A proline sat within a helical stretch of the target, an unusual home for a residue whose ring leaves its backbone nitrogen unable to donate a hydrogen bond. Around it lay small nonpolar side chains, methionines and a scattering of acidic groups. This patch, on a DUF1330 domain-containing protein from Rhodobacterales, was the site for a series of antibody Fv variants. Every structure and every effect on binding described here was predicted by computation, not measured.

Target sequence: MTAYAMVTITVTDPDKLAAYREVAGPAMAKHGVSPLAVSGDAQVIEGNGAAPNVTVILQFENREAALGWINDPEIAEVHKMRQAAGDSRIVLM

Starting antibody: VH: EVQLVESGGGLVQPGGSLRLSCAASGFTFSDKLMNWVRQAPGKGLEWVSWINPDGTLTYYADSVKGRFTISRDNAKNSLSLQMNSLRDEDTAVYYCARLVVNRGSDPKGVWGQGTTVTVSS VL: DIQMTQSPSSVSASVGDRVTITCRASQGVYEYLAWYQQKPGKAPKFLIYAIDLLASGVPSRFSGSGSGTDFTLTISSLQPEDFATYYCLQGWGTPWTFGGGTKVEIK

Folding the sequences together gives this model.
Amino acid sequence: MTAYAMVTITVTDPDKLAAYREVAGPAMAKHGVSPLAVSGDAQVIEGNGAAPNVTVILQFENREAALGWINDPEIAEVHKMRQAAGDSRIVLM
Amino acid sequence: EVQLVESGGGLVQPGGSLRLSCAASGFTFSDKLMNWVRQAPGKGLEWVSWINPDGTLTYYADSVKGRFTISRDNAKNSLSLQMNSLRDEDTAVYYCARLVVNRGSDPKGVWGQGTTVTVSS
Amino acid sequence: DIQMTQSPSSVSASVGDRVTITCRASQGVYEYLAWYQQKPGKAPKFLIYAIDLLASGVPSRFSGSGSGTDFTLTISSLQPEDFATYYCLQGWGTPWTFGGGTKVEIK
Repeated sequence: MTAYAMVTITVTDPDKLAAYREVAGPAMAKHGVSPLAVSGDAQVIEGNGAAPNVTVILQFENREAALGWINDPEIAEVHKMRQAAGDSRIVLM
Repeated sequence: EVQLVESGGGLVQPGGSLRLSCAASGFTFSDKLMNWVRQAPGKGLEWVSWINPDGTLTYYADSVKGRFTISRDNAKNSLSLQMNSLRDEDTAVYYCARLVVNRGSDPKGVWGQGTTVTVSS
Repeated sequence: DIQMTQSPSSVSASVGDRVTITCRASQGVYEYLAWYQQKPGKAPKFLIYAIDLLASGVPSRFSGSGSGTDFTLTISSLQPEDFATYYCLQGWGTPWTFGGGTKVEIK
């Protein structure tokens, strides 16, 4: 069954975010991940606090594919690069 | 001013080896994914390899896998390509490049002027 | 491998003409699409990234568009200095791949 994840990043190092984005495509392609929506301009419409700098909706073939992507040792460095760019949170739906 | 300068090209026999170097200046080299791209005489561009900023991820075109090794020395702002088991079809101008593709990239892409590798018996 | 097919392979046009070059990917590449210009005997030059964003110093007569697998480079009013070969590049999947090139000739 198709799975989805919500990604938010509050960016603390824009240069590291740029470096991550250069390698993120190949890592997603390896696992069939589809970035359904990407925004750098999110707006809070309910709740307190600032919007994250980056918001993404990811689509996976199924939950196993999502866990395969996040846990793949061959691309672990890609995930570390994303985490180094800021406060990164990914919620699998 | 952003610059990339390649060196190390030359004439080599099939089965031989060469090491190409690329000196980078004018930008924070250690933050950038770097590429080698080649162009055979009269042909289009062929991507060869890239290496991520800290050198922990590398990728190669199928035509060069197992024979070429990309590396970098961030302390010296230097990119390298070790080419082993060279073949006639490796004859090309080799470019060091900072390729920009997606929205999150630094928009200042740059190519060197190239170094020529000729593989002939 | 993601194949990038460019068309036409060449085009002849007059100064002031609108020129359109297409690039088709064998699968979706999202925003990971760039365009490069190469003049004879020179290294390639960066023109456009992320489908439609102009590189610094690129004249506004250049524009990019497209989505999914179909992408277009447009030169709105061809100038003599635009004689060159143009390449698309995808950076979604490895290996990264260039299109075969489109040679633009000025009459």

Antibody residues carry H: for the heavy chain or L: for the light chain, and target residues have no prefix. Numbering runs sequentially along each chain, not by an antibody scheme. Each variant was built on the current lead, initially the starting antibody, and compared with it.

## Variant 1: H:L33R

H:Leu33, in CDR-H1, rested against Glu22 and hydrogen-bonded to it through its backbone. With arginine there, the antibody ranked far worse, and no reliable model of the complex emerged. A positive charge beside a glutamate looks attractive on paper, but the long side chain may have had too little room.

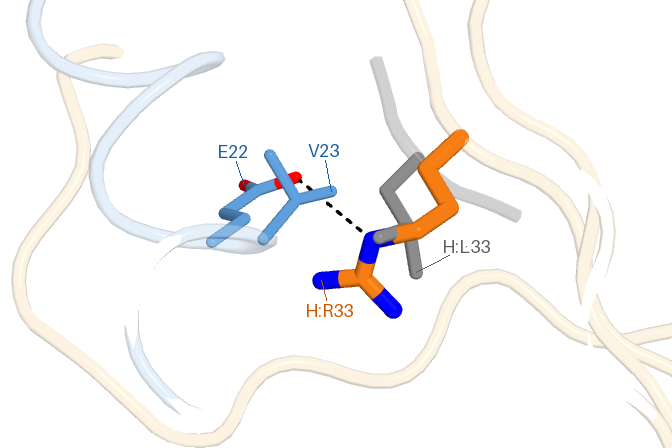
H:L33R beside Glu22 and Val23, with the old side chain in gray, the new one in orange and target residues in blue. Throughout, dashed lines are the polar contacts of just the one model drawn; only those that persist from model to model count as bonds in the text.

## Variant 2: H:N102W

Tryptophan replaced H:Asn102, a CDR-H3 residue that hydrogen-bonded to the backbone of Arg21. The modelled interaction got weaker. The new ring lay against Arg21 and Val38, and H:Asn52 reached Met81, but the hydrogen bond was gone and H:Trp50 lost its contact with Pro26. The extra bulk may have shifted the fit more than the new packing could repay.

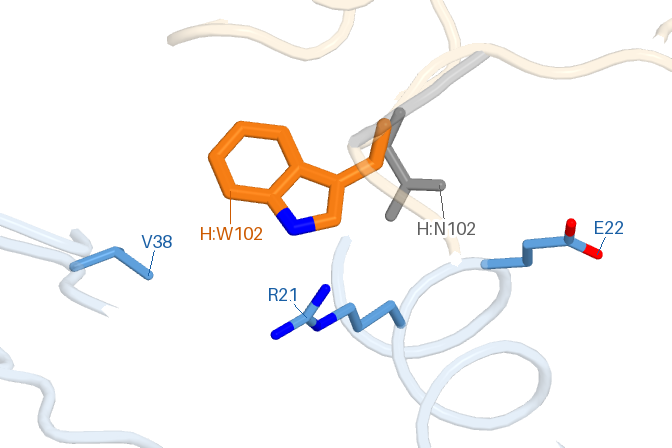
H:N102W with Arg21, Glu22 and Val38.

## Variant 3: L:T94I

In CDR-L3, L:Thr94 sat against Pro26. Its replacement by isoleucine was predicted to be tolerated but no better, so the current lead stayed. Isoleucine kept the Pro26 contact, suggesting that a branched shape served with or without a hydroxyl. Elsewhere, heavy-chain packing was gained at Asp15, Ala19 and Met81 and lost at Pro26 and Glu77.

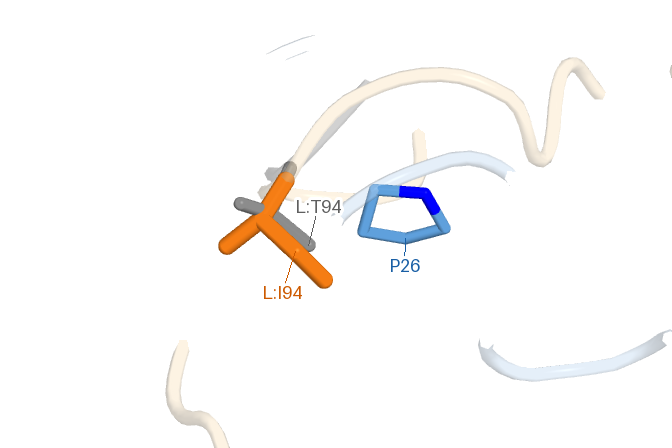
L:T94I next to Pro26.

## Variant 4: H:L33H and H:N102F

Histidine took the place of the leucine on Glu22, and phenylalanine that of the asparagine bonded to Arg21. The pair was predicted to bind worse.

H:His33 touched Ala19 and Glu22 and hydrogen-bonded to the Ala19 backbone, while H:Phe102 leaned on Arg21. H:Tyr59 met Pro26 and L:Tyr32 bonded to the Gly25 backbone. Against these gains, both original hydrogen bonds disappeared, H:Trp50 left Pro26 and H:Leu57 left Glu77. The losses probably weighed more, though neither replacement could be blamed alone.

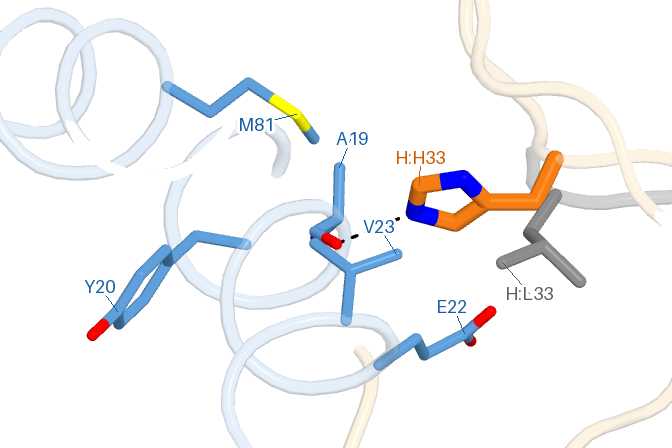
H:L33H among Ala19, Tyr20, Glu22, Val23 and Met81.

## Variant 5: L:W92K

L:Trp92 of CDR-L3 spread across Gly25, Met28, Ala29 and Pro35. Exchanging it for lysine was predicted to be severely damaging, and the antibody could no longer be placed with confidence. Glycine and alanine leave a shallow surface on a helix that suits a broad ring, and a thin, charged chain was probably a poor cover for it.

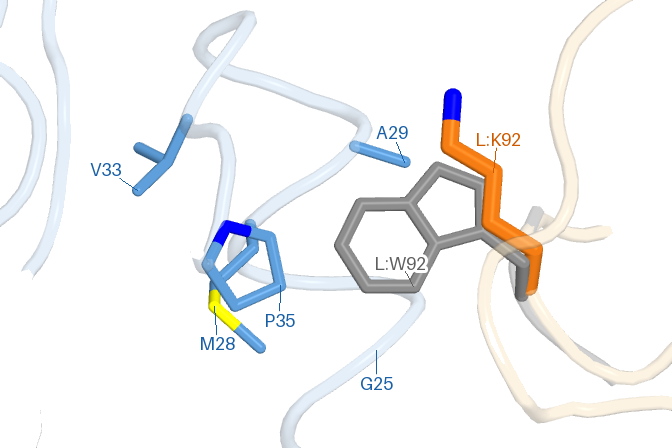
L:W92K overlaid on the current lead's pose, with Gly25, Met28, Ala29, Val33 and Pro35.

## Variant 6: L:G93K

The neighbouring L:Gly93, which only grazed Ala29, became lysine. This variant ranked far worse and gave no dependable binding geometry. So faint a contact did not explain the loss. The loop may have needed glycine's small size or its unusual backbone freedom.

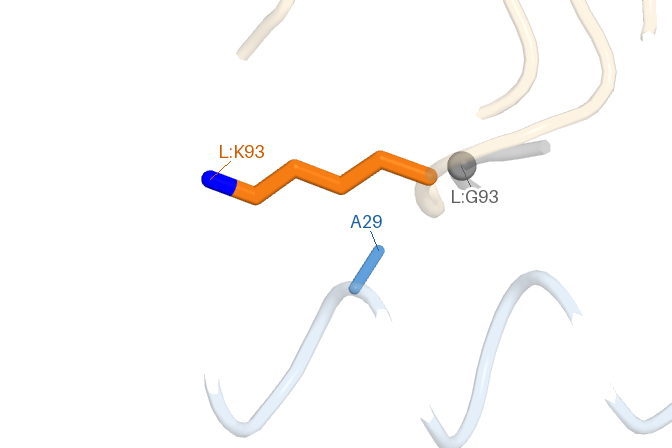
L:G93K beside Ala29.

## Variant 7: H:S105D and L:W92Y

Aspartate replaced H:Ser105, in light contact with Glu22, while tyrosine replaced L:Trp92 on the patch around Met28. Predicted binding was much worse, with no trustworthy arrangement to inspect. The aspartate may have repelled Glu22, the smaller ring may have covered too little surface, or both.

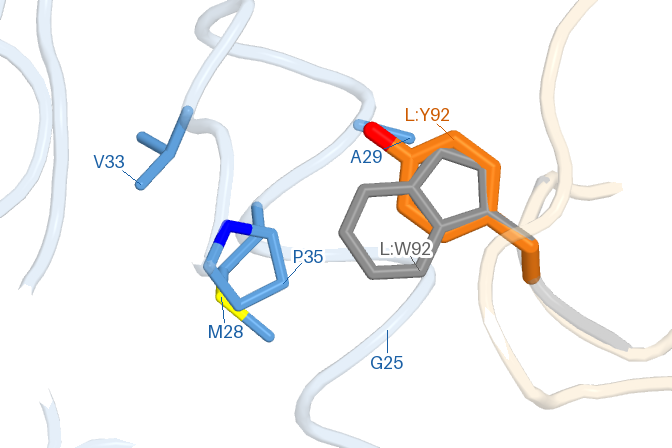
L:W92Y superimposed on the current lead's pose, near Gly25, Met28, Ala29, Val33 and Pro35.

## Variant 8: L:Y32D and L:W96Y

L:Tyr32, which lay against Gly25, became aspartate, and L:Trp96, which brushed Glu22 and Pro26, became tyrosine. The modelled interaction got far weaker, leaving the antibody's position uncertain. Trading an aromatic ring for a negative charge near an acidic surface was a plausible cause, but this variant could not separate the two replacements.

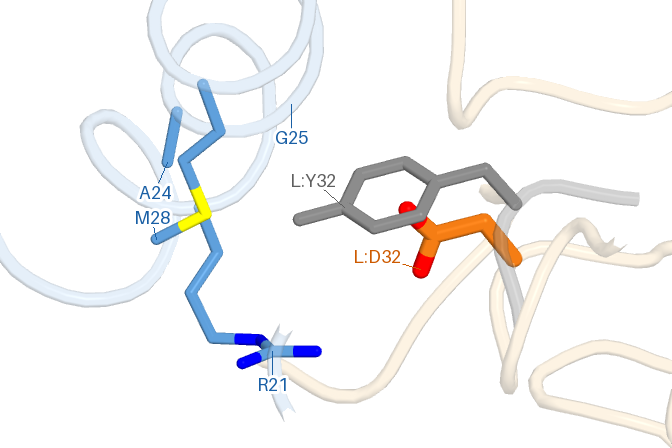
L:Y32D with Arg21, Ala24, Gly25 and Met28.

## Variant 9: H:D31N

H:Asp31 of CDR-H1 held its negative charge close to that of Asp15. With asparagine instead, the antibody ranked better and became the current lead. H:Asn31 made only glancing contact with Asp15 and Ala19. Since asparagine keeps roughly the same shape without the charge, the gain likely came from relieving repulsion.

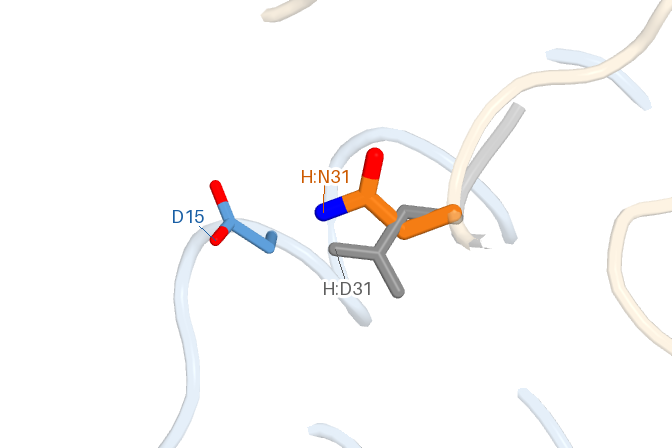
H:D31N next to Asp15.

## Variant 10: H:L57I and L:G91K

In the current lead, H:Leu57 just reached Glu74 and Val78, and L:Gly91 skimmed Pro26. Replacing them with isoleucine and lysine, respectively, was predicted to be damaging, and neither was kept.

H:Ile57 settled against Glu77 and Val78, and L:Trp96 against Pro26. L:Lys91 formed a salt bridge with Glu22, but the one that H:Arg98 had been making to that glutamate was lost. The lysine may simply have displaced a better-placed partner, although its effect was not isolated.

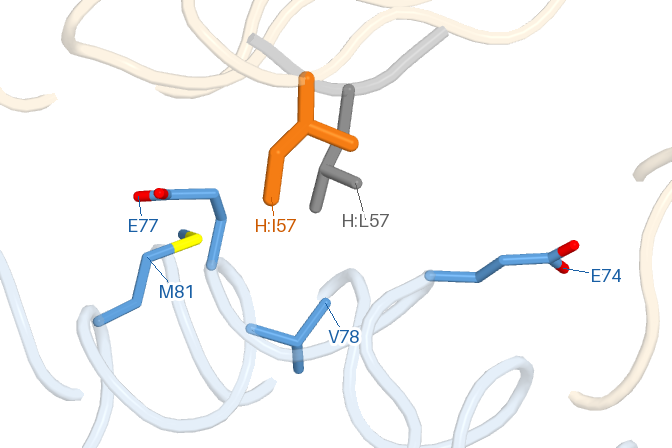
H:L57I among Glu74, Glu77, Val78 and Met81.

## Variant 11: H:P53H

H:Pro53, in CDR-H2, made marginal contact with Ala19 and Met81. Histidine here was predicted to be advantageous and joined H:D31N in the current lead. Its ring packed against both residues, and H:Leu57 gained a contact with Val23. The benefit could have come from that closer fit or from freeing the loop of proline's backbone constraint.

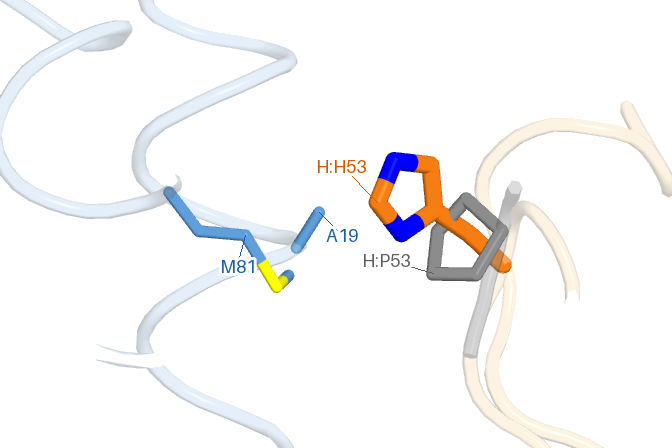
H:P53H with Ala19 and Met81.

## Variant 12: H:R98L

Leucine replaced H:Arg98, the CDR-H3 residue salt-bridged to Glu22. The variant was predicted to bind worse, so arginine stayed. H:Leu98 found no consistent contact with the target. Shorter and uncharged, it presumably offered nothing to make up for the lost ion pair.

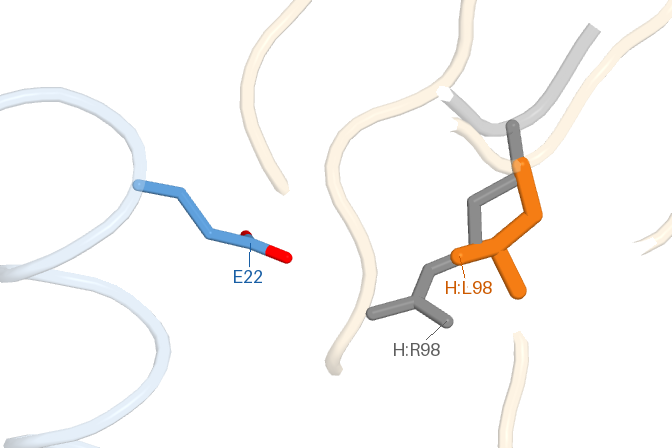
H:R98L and the target's Glu22.

## Variant 13: H:H53S and H:T56S

Serines replaced both H:His53, which touched Ala19 and Met81, and H:Thr56, which touched Glu77. The ranking was about the same, and the current lead was retained. H:Ser56 still met Glu77, whereas H:Ser53 hardly reached its two neighbours. This hinted that the earlier gain owed more to removing proline than to histidine's packing, unless the two serines had offsetting effects.

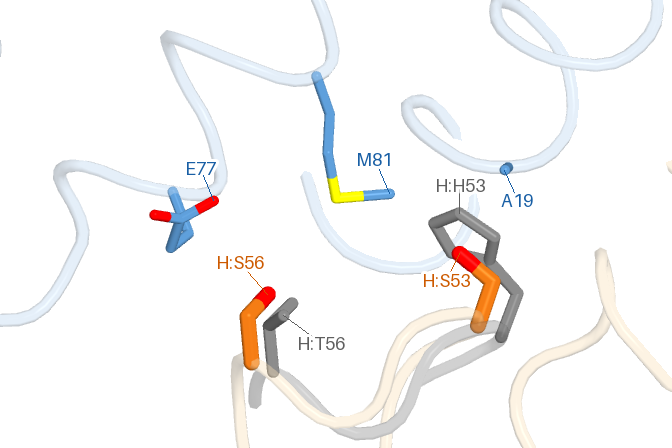
H:H53S and H:T56S with Ala19, Glu77 and Met81.

## Variant 14: H:T58I and L:W96Y

H:Thr58, with no lasting target contact, became isoleucine, and L:Trp96, at the edge of Pro26, became tyrosine. The modelled interaction got stronger, and both replacements entered the current lead.

H:Ile58 still had no regular partner on the target, and L:Tyr96 only brushed Glu22 and Pro26, so direct contacts explained little. H:Leu57 now packed against Val78, suggesting an indirect adjustment that could not be credited to either replacement alone. The result also made L:Y32D the likelier culprit in variant 8.

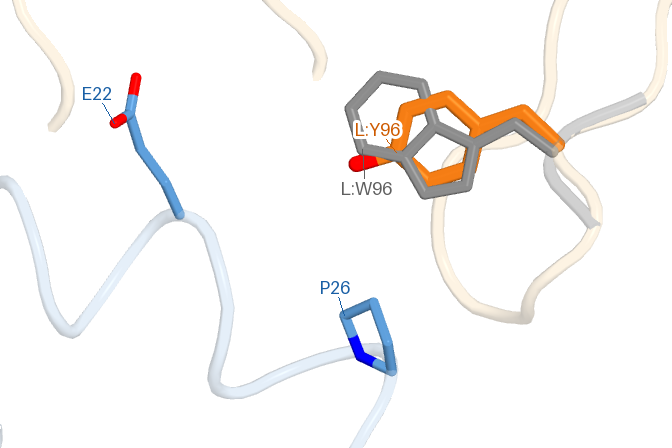
L:W96Y near Glu22 and Pro26.

## Variant 15: H:D54R

H:Asp54 lay near the like-charged Glu77, and arginine reversed its charge. Predicted binding was essentially unchanged, and the replacement was not carried forward. H:Arg54 formed a salt bridge with Glu77 and H:Thr56 added a hydrogen bond to it, while H:Leu57 lost Val78. The changes may have cancelled, or the bridge may have been worth little, as is common when water competes for the charges.

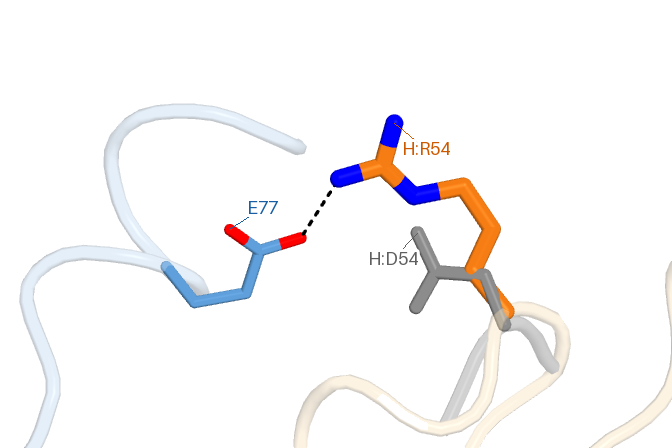
H:D54R beside Glu77.

## Variant 16: L:W92D

Aspartate replaced L:Trp92, which still covered Gly25, Met28, Ala29 and Pro35. The variant ranked far below the current lead, and no convincing complex was obtained. As with lysine, the likely problem was losing a wide aromatic face and putting a charge against a nonpolar patch.

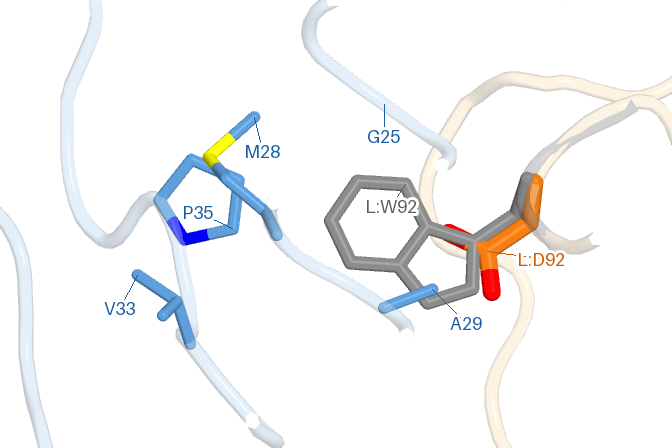
L:W92D laid onto the current lead's pose, with Gly25, Met28, Ala29, Val33 and Pro35.

## The best-ranked design

The overall best was variant 14, carrying H:D31N, H:P53H, H:T58I and L:W96Y. It ranked far better than the starting antibody, and its interface was predicted with confidence.

Final antibody: VH: EVQLVESGGGLVQPGGSLRLSCAASGFTFSNKLMNWVRQAPGKGLEWVSWINHDGTLIYYADSVKGRFTISRDNAKNSLSLQMNSLRDEDTAVYYCARLVVNRGSDPKGVWGQGTTVTVSS VL: DIQMTQSPSSVSASVGDRVTITCRASQGVYEYLAWYQQKPGKAPKFLIYAIDLLASGVPSRFSGSGSGTDFTLTISSLQPEDFATYYCLQGWGTPYTFGGGTKVEIK

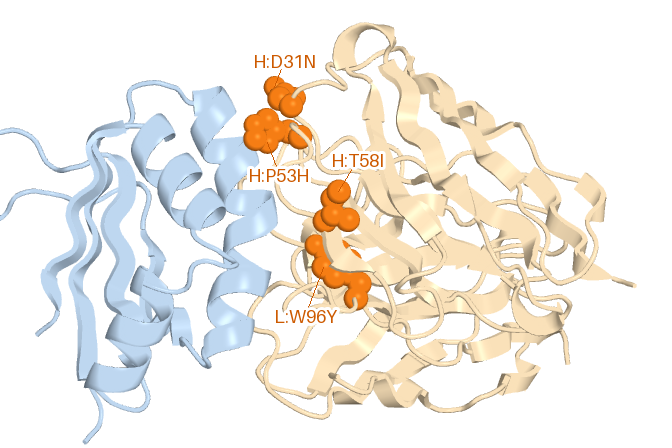
The whole final complex, with the target in pale blue, the antibody in pale orange and side chains that differ from the start as orange spheres.

## What the predictions favored

On the light chain, the predictions favored aromatic cover for the target's small and nonpolar residues, most clearly L:Trp92 over Gly25, Met28, Ala29 and Pro35, with glycine kept at L:93. L:Tyr32 lay on Gly25, and the untested L:Tyr30 on Ser34 and Pro35. At L:94, either threonine or isoleucine suited Pro26.

On the heavy chain, they favored holding Glu22 with leucine at H:33 and arginine at H:98, while H:Trp50 and H:Leu57 supplied nonpolar packing around Val23, Pro26 and Val78. They preferred neutral asparagine at H:31 near Asp15, histidine or perhaps serine over proline at H:53, and H:Ile58 together with L:Tyr96.

The changes to avoid were a charge of either sign at L:92, lysine at L:93, arginine at H:33, a large ring at H:102 and, probably, aspartate at L:32. New salt bridges were no sure route to better predicted binding: one to Glu77 brought no gain, and one to Glu22 came at the expense of the bridge already there.